The binder covers a mostly helical surface of a DUF3368 domain-containing protein from the DPANN group, where aromatic and aliphatic side chains lie among several lysines. All structures and binding effects described here are computed, not measured.

Target sequence: MADKFSAVSDSGPIIHLSEIDATKAFNIFKELVIPDEVSREIRNLRIPSIRIIQLDQKHKDITKFLAVSYNLDLGEAEAISLCMQENIKILFTDDLEARTIAKHYKLEVHGTIGILVKSFRAGIFAEKEVTSKLELLRTKSSLFLTKDLLDWSIKQIKEYSRRKR

Starting minibinder, 64 residues: MISEEARERIEFVYETYEKNVKKLIEEYRKSGDKSEESRKEFIKELKKLFDTQKFLIEYIEKND

Backbone model:
Amino acid sequence: MADKFSAVSDSGPIIHLSEIDATKAFNIFKELVIPDEVSREIRNLRIPSIRIIQLDQKHKDITKFLAVSYNLDLGEAEAISLCMQENIKILFTDDLEARTIAKHYKLEVHGTIGILVKSFRAGIFAEKEVTSKLELLRTKSSLFLTKDLLDWSIKQIKEYSRRKR
Amino acid sequence: MISEEARERIEFVYETYEKNVKKLIEEYRKSGDKSEESRKEFIKELKKLFDTQKFLIEYIEKND
């Protein structure tokens, strides 16, 4: 079993996995860290592995600095700043602008699909379960997901399973 | 010598700083508030932008 890891997330991946009843995927994390604004966005969700960490004043200043020049919402800018504050190198976001900015600061960036794929590789979901969740992510959740990306993701899962046999 | 990727990241920080400064100046001008309190707040915010830029450049260096 792969070692669990710590990461920061904005609200998007958490909301989308909740929309499709896939929150057991969060068991891949040793600690999933979120800033205060993200905690407010998800306050009605119960995800036991989440730790809320406040930004200090310097990182609040960085949040404003990043947000004014980019089309980021507050939670996205806070999540990038929280990675810096906590020296966490892995960020989960589905926002394309946030991904671009985070990469300038050498953050490893993944989206909601990445959580599902990692949960499959960790044995939390079986192949058919995670494939079904990926399809639900496109059809049921508020996440925009092209069919090409969905099909590619399912192909990667099936290829992984074939190699493991 | 810093990497080409670090040079590009530093340039990105300078561009972000420039946008922040322009927005701050425009907000101050549009406010029309000429009080000493407003002027002190403008200078304080400008100093924060400089400190933030410095911090981000140091962060890029540390992680290069």
């Amino acid at each position: 079993m792969a070692d669990k890891f710590s990461a920061v997330s904005d609200s998007g991946p958490i909301i989308h996995l909740s929309e499709i009843d896939a929150t057991k995927a969060f068991n891949i994390f040793k600690e999933l860290v979120i800033p205060d604004e993200v905690s407010r966005e998800i306050r009605n969700l119960r995800i036991p592995s989440i730790r809320i960490i406040q930004l200090d004043q310097k990182h609040k200043d960085i949040t404003k600095f990043l947000a004014v020049s980019y089309n980021l919402d507050l939670g996205e800018a806070e999540a990038i700043s929280l990675c810096m504050q906590e020296n966490i190198k892995i960020l989960f976001t589905d926002d394309l602008e946030a991904r671009t900015i985070a990469k300038h600061y050498k953050l490893e960036v993944h989206g909601t699909i990445g959580i599902l794929v990692k949960s499959f590789r960790a044995g939390i979901f079986a192949e058919k379960e995670v494939t079904s969740k990926l399809e639900l992510l496109r059809t049921k959740s508020s996440l925009f997901l092209t069919k090409d990306l969905l099909d590619w993701s399912i192909k990667q899962i099936k290829e992984y399973s074939r190699r493991k046999r | 010598m810093i990497s080409e990727e670090a040079r590009e990241r530093i340039e990105f920080v300078y561009e972000t700083y420039e946008k922040n400064v322009k927005k701050l100046i425009e907000e101050y001008r549009k406010s029309g508030d000429k009080s000493e309190e407003s002027r002190k707040e403008f200078i304080k915010e400008l100093k924060k932008l400089f400190d933030t830029q410095k911090f981000l450049i140091e962060y890029i260096e540390k992680n290069d």

From the binder's first helix, Arg9, Phe12 and Val13 meet the region around target His104 and Tyr105, while Thr16 and Asn20 face target Phe65, Ser69 and Tyr70. From its second helix, Leu56 lies against target Ile62, Phe65, Met84 and Tyr105. Each candidate is built on the best design so far, called the incumbent.

## Candidate 1

With the starting design as the baseline, K19Y with Y59L lowers predicted affinity. Binder Tyr19 adds contact with target Val68, but Leu59 retains only target Met84. Lacking tyrosine's ring and hydroxyl, it loses target Tyr105 and a hydrogen bond to Lys89. Binder Asn63 also releases that lysine.

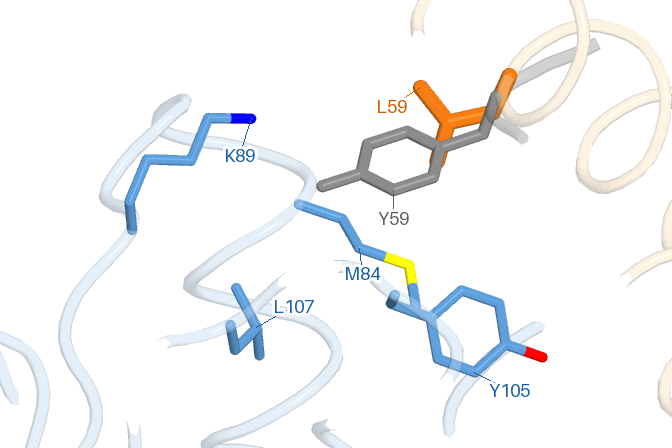
Y59L beside target Met84, Lys89 and Tyr105, with the old side chain gray, the new one orange and target residues blue. Throughout, dashed lines are the polar contacts of just the one model drawn; the text counts only contacts that most of the models share.

## Candidate 2

Relative to the incumbent, R9W with F55M seems to disfavor complex formation in the model. Binder Trp9 reaches target Tyr70, Ile101 and Tyr105 but gives up arginine's hydrogen bond to the His104 backbone. Binder Met55 keeps its predecessor's partners. Hydrogen bonds lost elsewhere, to target Ser69 and Lys89, may help outweigh the new packing.

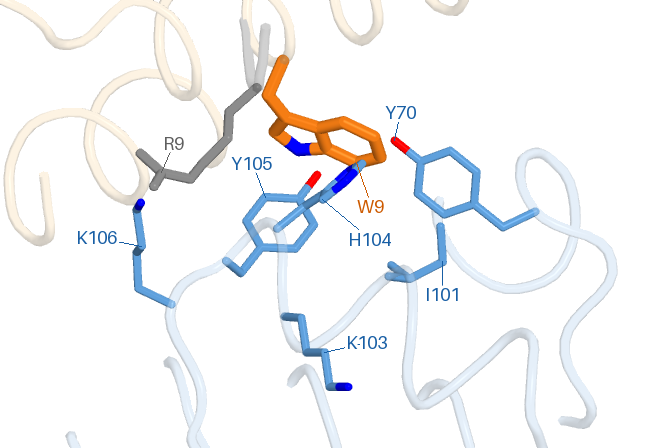
R9W among target Tyr70, Ile101, His104 and Tyr105.

## Candidate 3

When T16S, K19R and L49F are introduced, the predicted complex is far weaker. The original residues lie along target Phe65, Ser69 and Tyr70. The variant cannot be placed reliably, so no contacts explain the drop.

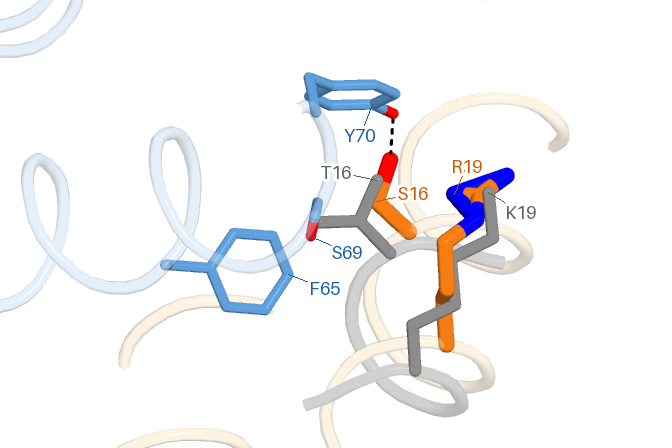
T16S and K19R near target Phe65, Ser69 and Tyr70.

## Candidate 4

The Q53E and Y59V variant is predicted to bind more weakly than the incumbent. Binder position 53 still only grazes target Phe65. Valine at 59 appears too short to reach target Met84, Lys89 or Tyr105, and binder Leu56 and Asn63 lose contacts too. As in candidate 1, removing this tyrosine is a plausible cost.

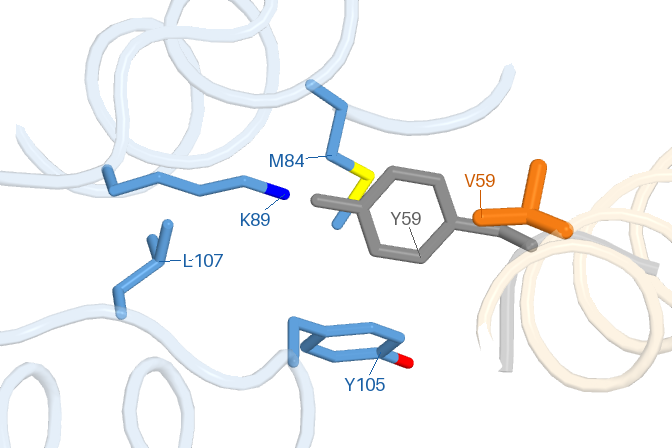
Y59V with target Met84, Lys89 and Tyr105.

## Candidate 5

Y14E with L49F amounts to a predicted upgrade to binding. Binder position 14 has no lasting target contact before or after. Where binder Leu49 only brushes target Phe65, the larger Phe49 rests on both Phe65 and Val68, and binder Gln53 also settles against Phe65. This packing may outweigh the loss of binder Thr16's backbone hydrogen bond to target Ser69 and of binder Asn20's packing against Phe65. Both swaps carry forward.

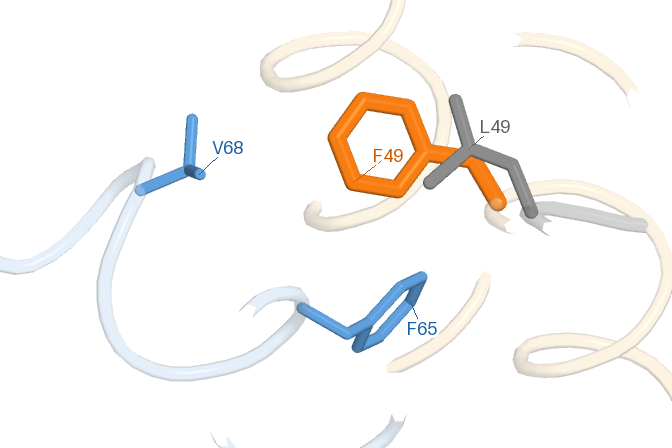
L49F beside target Phe65 and Val68.

## Candidate 6

Against the incumbent, R9D, N20S and N63T sharply lower predicted affinity. Each removes hydrogen bonding: binder position 9 to target His104, 20 to Phe65 and Ser69, and 63 to Lys106. Binder Asp9 scarcely reaches target Lys106 despite their opposite charges. The individual costs cannot be separated.

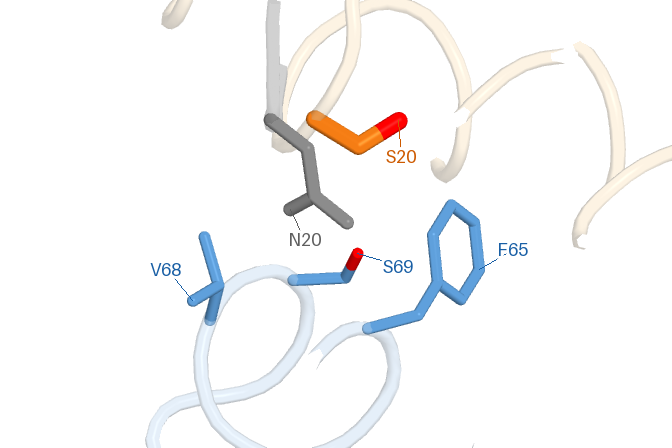
N20S near target Phe65, Val68 and Ser69.

## Candidate 7

Relative to the incumbent, F12V with Q53M is predicted to disfavor complex formation. The ring of binder Phe12 spans target Tyr70, Ile101 and His104, whereas valine reaches only His104, and binder Arg9 loses packing as well. Binder Met53 stays on target Phe65, so the missing ring is the likelier cause.

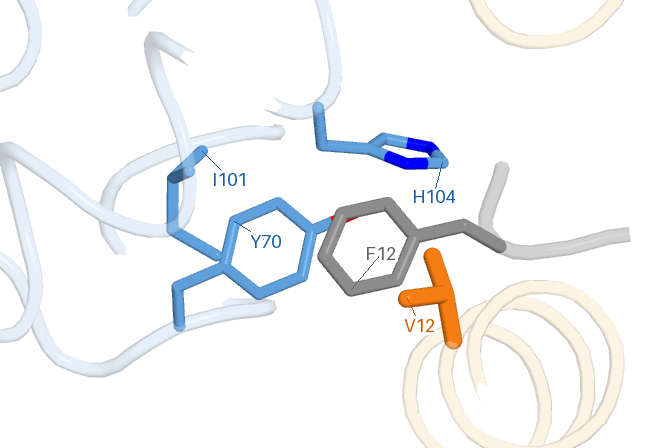
F12V facing target Tyr70, Ile101 and His104.

## Candidate 8

When D51Q, Q53K and F55D are introduced, the modelled complex is tighter. Binder position 51 stays off the target, and Lys53 maintains contact with target Phe65. Binder Asp55 gives up target Ile62 but remains against Lys58. Opposite charges may help, although no salt bridge appears and the contacts leave the gain unexplained. All three swaps are kept.

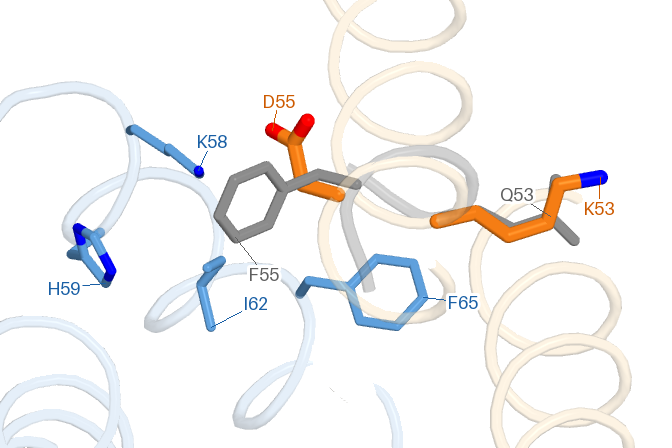
F55D and Q53K with target Lys58, Ile62 and Phe65.

## Candidate 9

The T16S, E37K and F42L variant is expected to bind far more weakly than the incumbent. No dependable bound structure emerges. Serine removes a methyl group beside target Phe65 and Tyr70, while binder Glu37 and Phe42 lie outside the interface, so an effect on the binder's own fold is also possible.

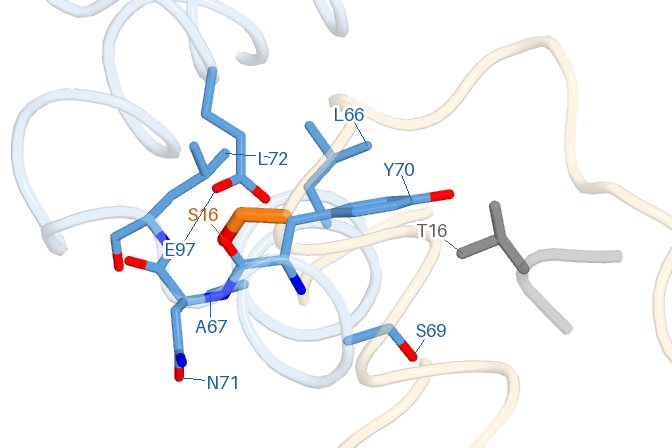
T16S overlaid on the earlier pose, near target Ser69 and Tyr70.

## Candidate 10

R9I, K53L and D64E amount to a large downgrade in predicted binding. Binder Ile9 cannot donate arginine's side-chain hydrogen bond to target His104 and leaves the surface. Nearby, binder Phe12 loses target Ile101 and His104. The other swapped positions keep their contacts, which points to loosening at the start of the first helix.

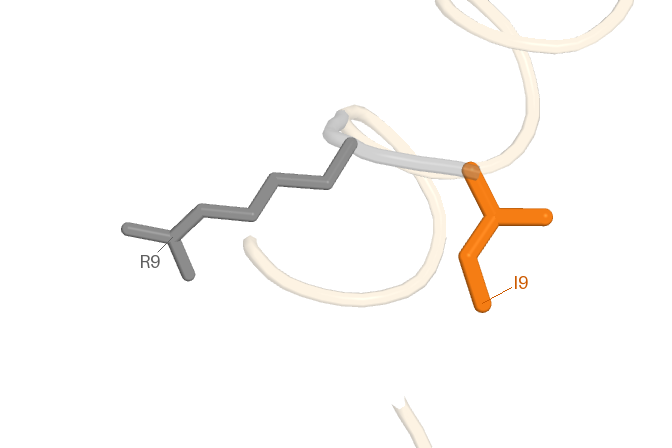
R9I with the old binder overlaid on the new pose and no target residue near enough to draw.

## Candidate 11

With the incumbent as the baseline, N20Q with K53I greatly lowers predicted affinity. Glutamine lengthens a side chain that hydrogen-bonds to target Phe65 and Ser69, and isoleucine adds branching beside Phe65. Without a trustworthy pose, the cause stays open.

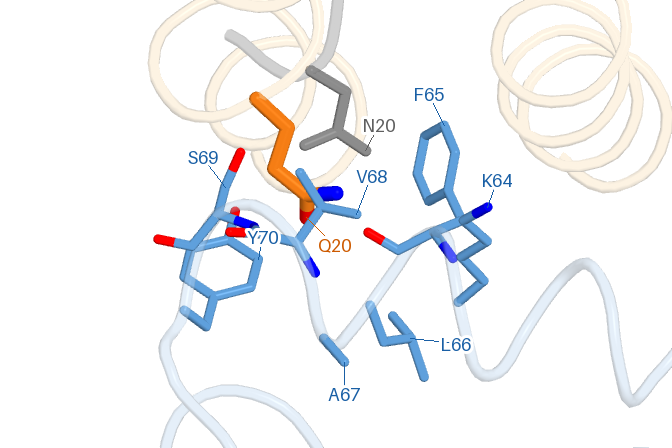
N20Q overlaid on the earlier pose, near target Phe65, Val68 and Ser69.

## Candidate 12

Relative to the incumbent, L24A, K48R and K53M strongly disfavor the computed complex. Beforehand, binder Lys48 skims target Asp61 and binder Lys53 touches target Phe65; afterwards, placement is uncertain. Binder Leu24 is off the interface and might support the fold, but contacts cannot settle this.

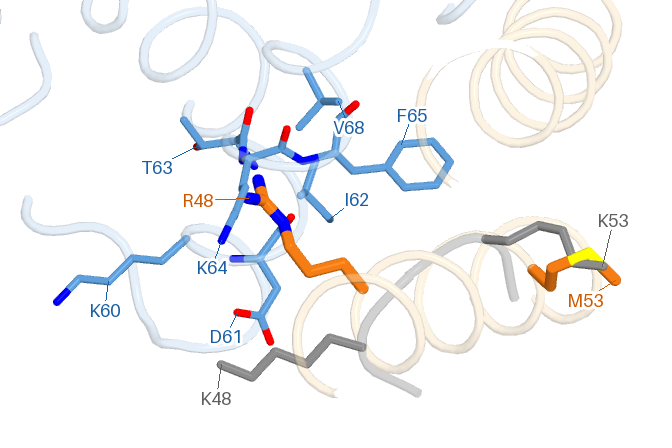
K48R and K53M overlaid on the earlier pose, near target Asp61 and Phe65.

## Candidate 13

When K19F and L56I are introduced, the predicted complex is far weaker. The binder sits differently: its position 19 moves from target Ser69 to His104 and Tyr105, while 56 keeps Phe65 but trades Ile62, Met84 and Tyr105 for Lys64. Either the new ring or isoleucine's branching near the backbone could drive the shift.

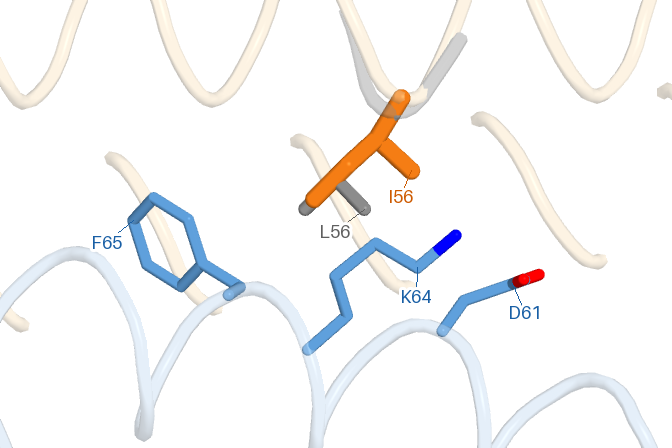
L56I with the old binder overlaid on the new pose, near target Asp61, Lys64 and Phe65.

## Candidate 14

Set against the incumbent, the N20Y and K23W variant is predicted to bind more weakly. Binder position 20 loses hydrogen bonds to target Phe65 and Ser69, and 23 loses its bond to the Val68 backbone. Binder Phe49 also leaves Val68, suggesting that the two bulky rings fit poorly here.

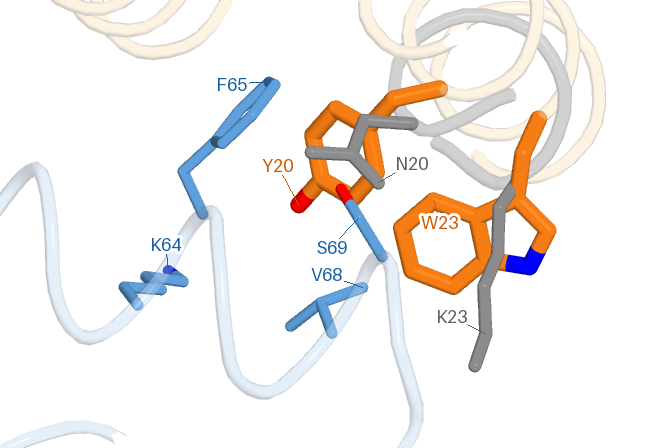
N20Y and K23W beside target Phe65, Val68 and Ser69.

## Candidate 15

K19R with I60V represents an upgrade to modelled binding. Binder Lys19 hardly meets target Ser69, whereas Arg19 lies against it and hydrogen-bonds to target Tyr70, plausibly through the longer reach of its guanidinium group. Binder Thr16 regains its backbone bond to Ser69, and the smaller binder Val60 still touches target Tyr105. Both swaps enter the incumbent.

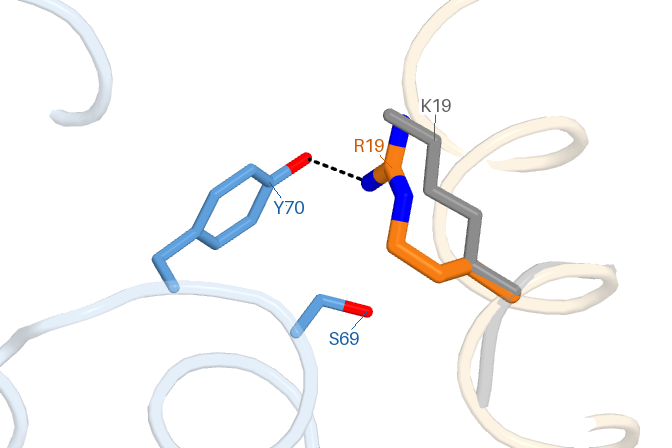
K19R beside target Ser69 and Tyr70.

## Candidate 16

With the incumbent as the baseline, T16S with N20A raises predicted affinity. Binder Ser16 preserves threonine's packing and hydrogen bonds. Binder Ala20 forfeits asparagine's hydrogen bonds but sits against target Phe65 and Ser69, while binder Arg19 gains a bond to the Ser69 backbone. Small, helix-favoring alanine may permit a closer fit. Both swaps are retained, so the incumbent now holds every swap from candidate 3, suggesting that their effects depend on the surrounding sequence.

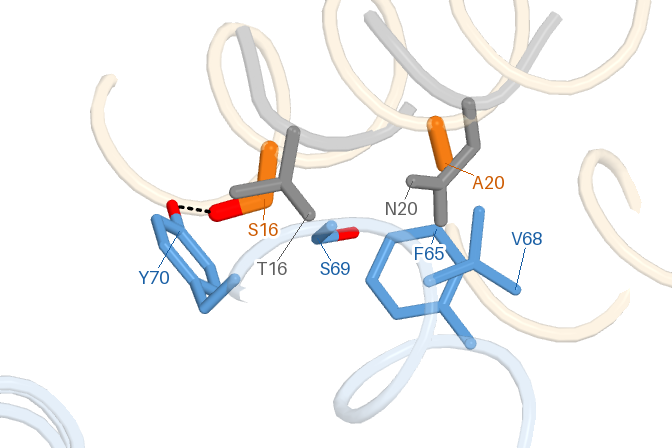
T16S and N20A facing target Phe65, Val68, Ser69 and Tyr70.

## Candidate 17

Relative to the incumbent, F12I with F49Y is predicted to strongly disfavor complex formation. The swaps remove a ring touching target Tyr70, Ile101, His104 and Tyr105 and add a hydroxyl near nonpolar target Phe65 and Val68. Either could be costly, but the variant yields no reliable structure to inspect.

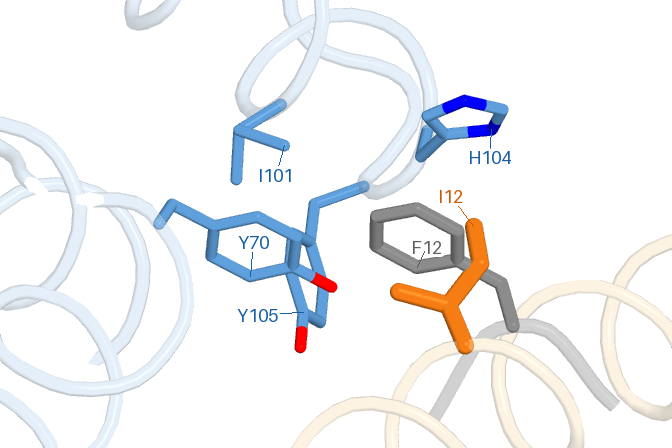
F12I among target Tyr70, Ile101, His104 and Tyr105.

## Candidate 18

When S16F, E45D and L56I are introduced, the computed complex is far weaker. Binder Phe16 loses target Phe65 and the hydrogen bond to Tyr70, and binder Arg19 leaves target Ser69, perhaps through crowding. Binder Ile56 again misses target Met84, whereas binder Asp45 preserves the salt bridge to target Lys64.

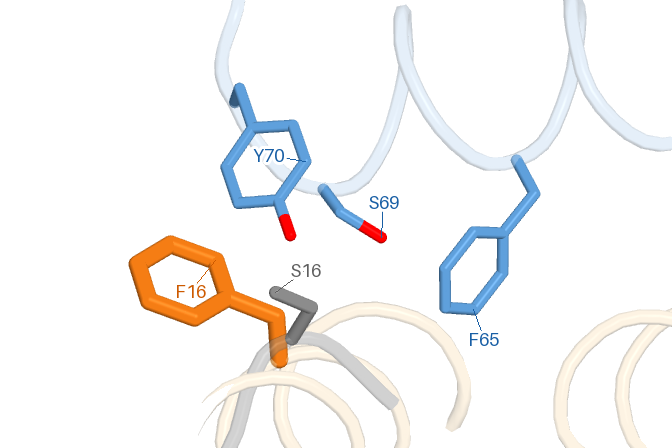
S16F beside target Phe65, Ser69 and Tyr70.

## The resulting design

Candidate 16 is the best overall, with far better predicted binding than the start. It carries Y14E, T16S, K19R, N20A, L49F, D51Q, Q53K, F55D and I60V.

Final sequence: MISEEARERIEFVEESYERAVKKLIEEYRKSGDKSEESRKEFIKELKKFFQTKKDLIEYVEKND

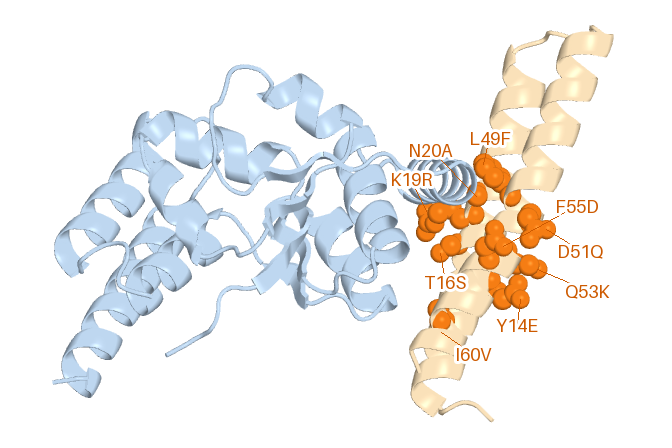
The final complex, with the target pale blue, the binder pale orange and side chains that differ from the start as orange spheres.

## What the target wants

Because every candidate combines swaps, preferences at single positions are inferences. The predictions favor a hydrophobic center: binder Phe12 between target Tyr70 and His104, binder Phe49 on target Phe65 and Val68, and binder Leu56 across target Ile62, Phe65, Met84 and Tyr105. Opposite target Ser69, they favor a small hydroxyl-bearing residue at binder position 16 together with alanine at 20.

Around that center, they favor polar groups with enough reach: binder Arg9, Arg19 and Lys23 for the backbones of target His104, Ser69 and Val68, respectively, and binder Tyr59 and Asn63 for target Lys89. Acidic residues at binder positions 45 and 55 suit target Lys64 and Lys58.

The predictions weigh against replacing binder Arg9, removing the rings at 12 or 59, putting isoleucine at 56, and placing bulky aromatics at 16, 19, 20 or 23.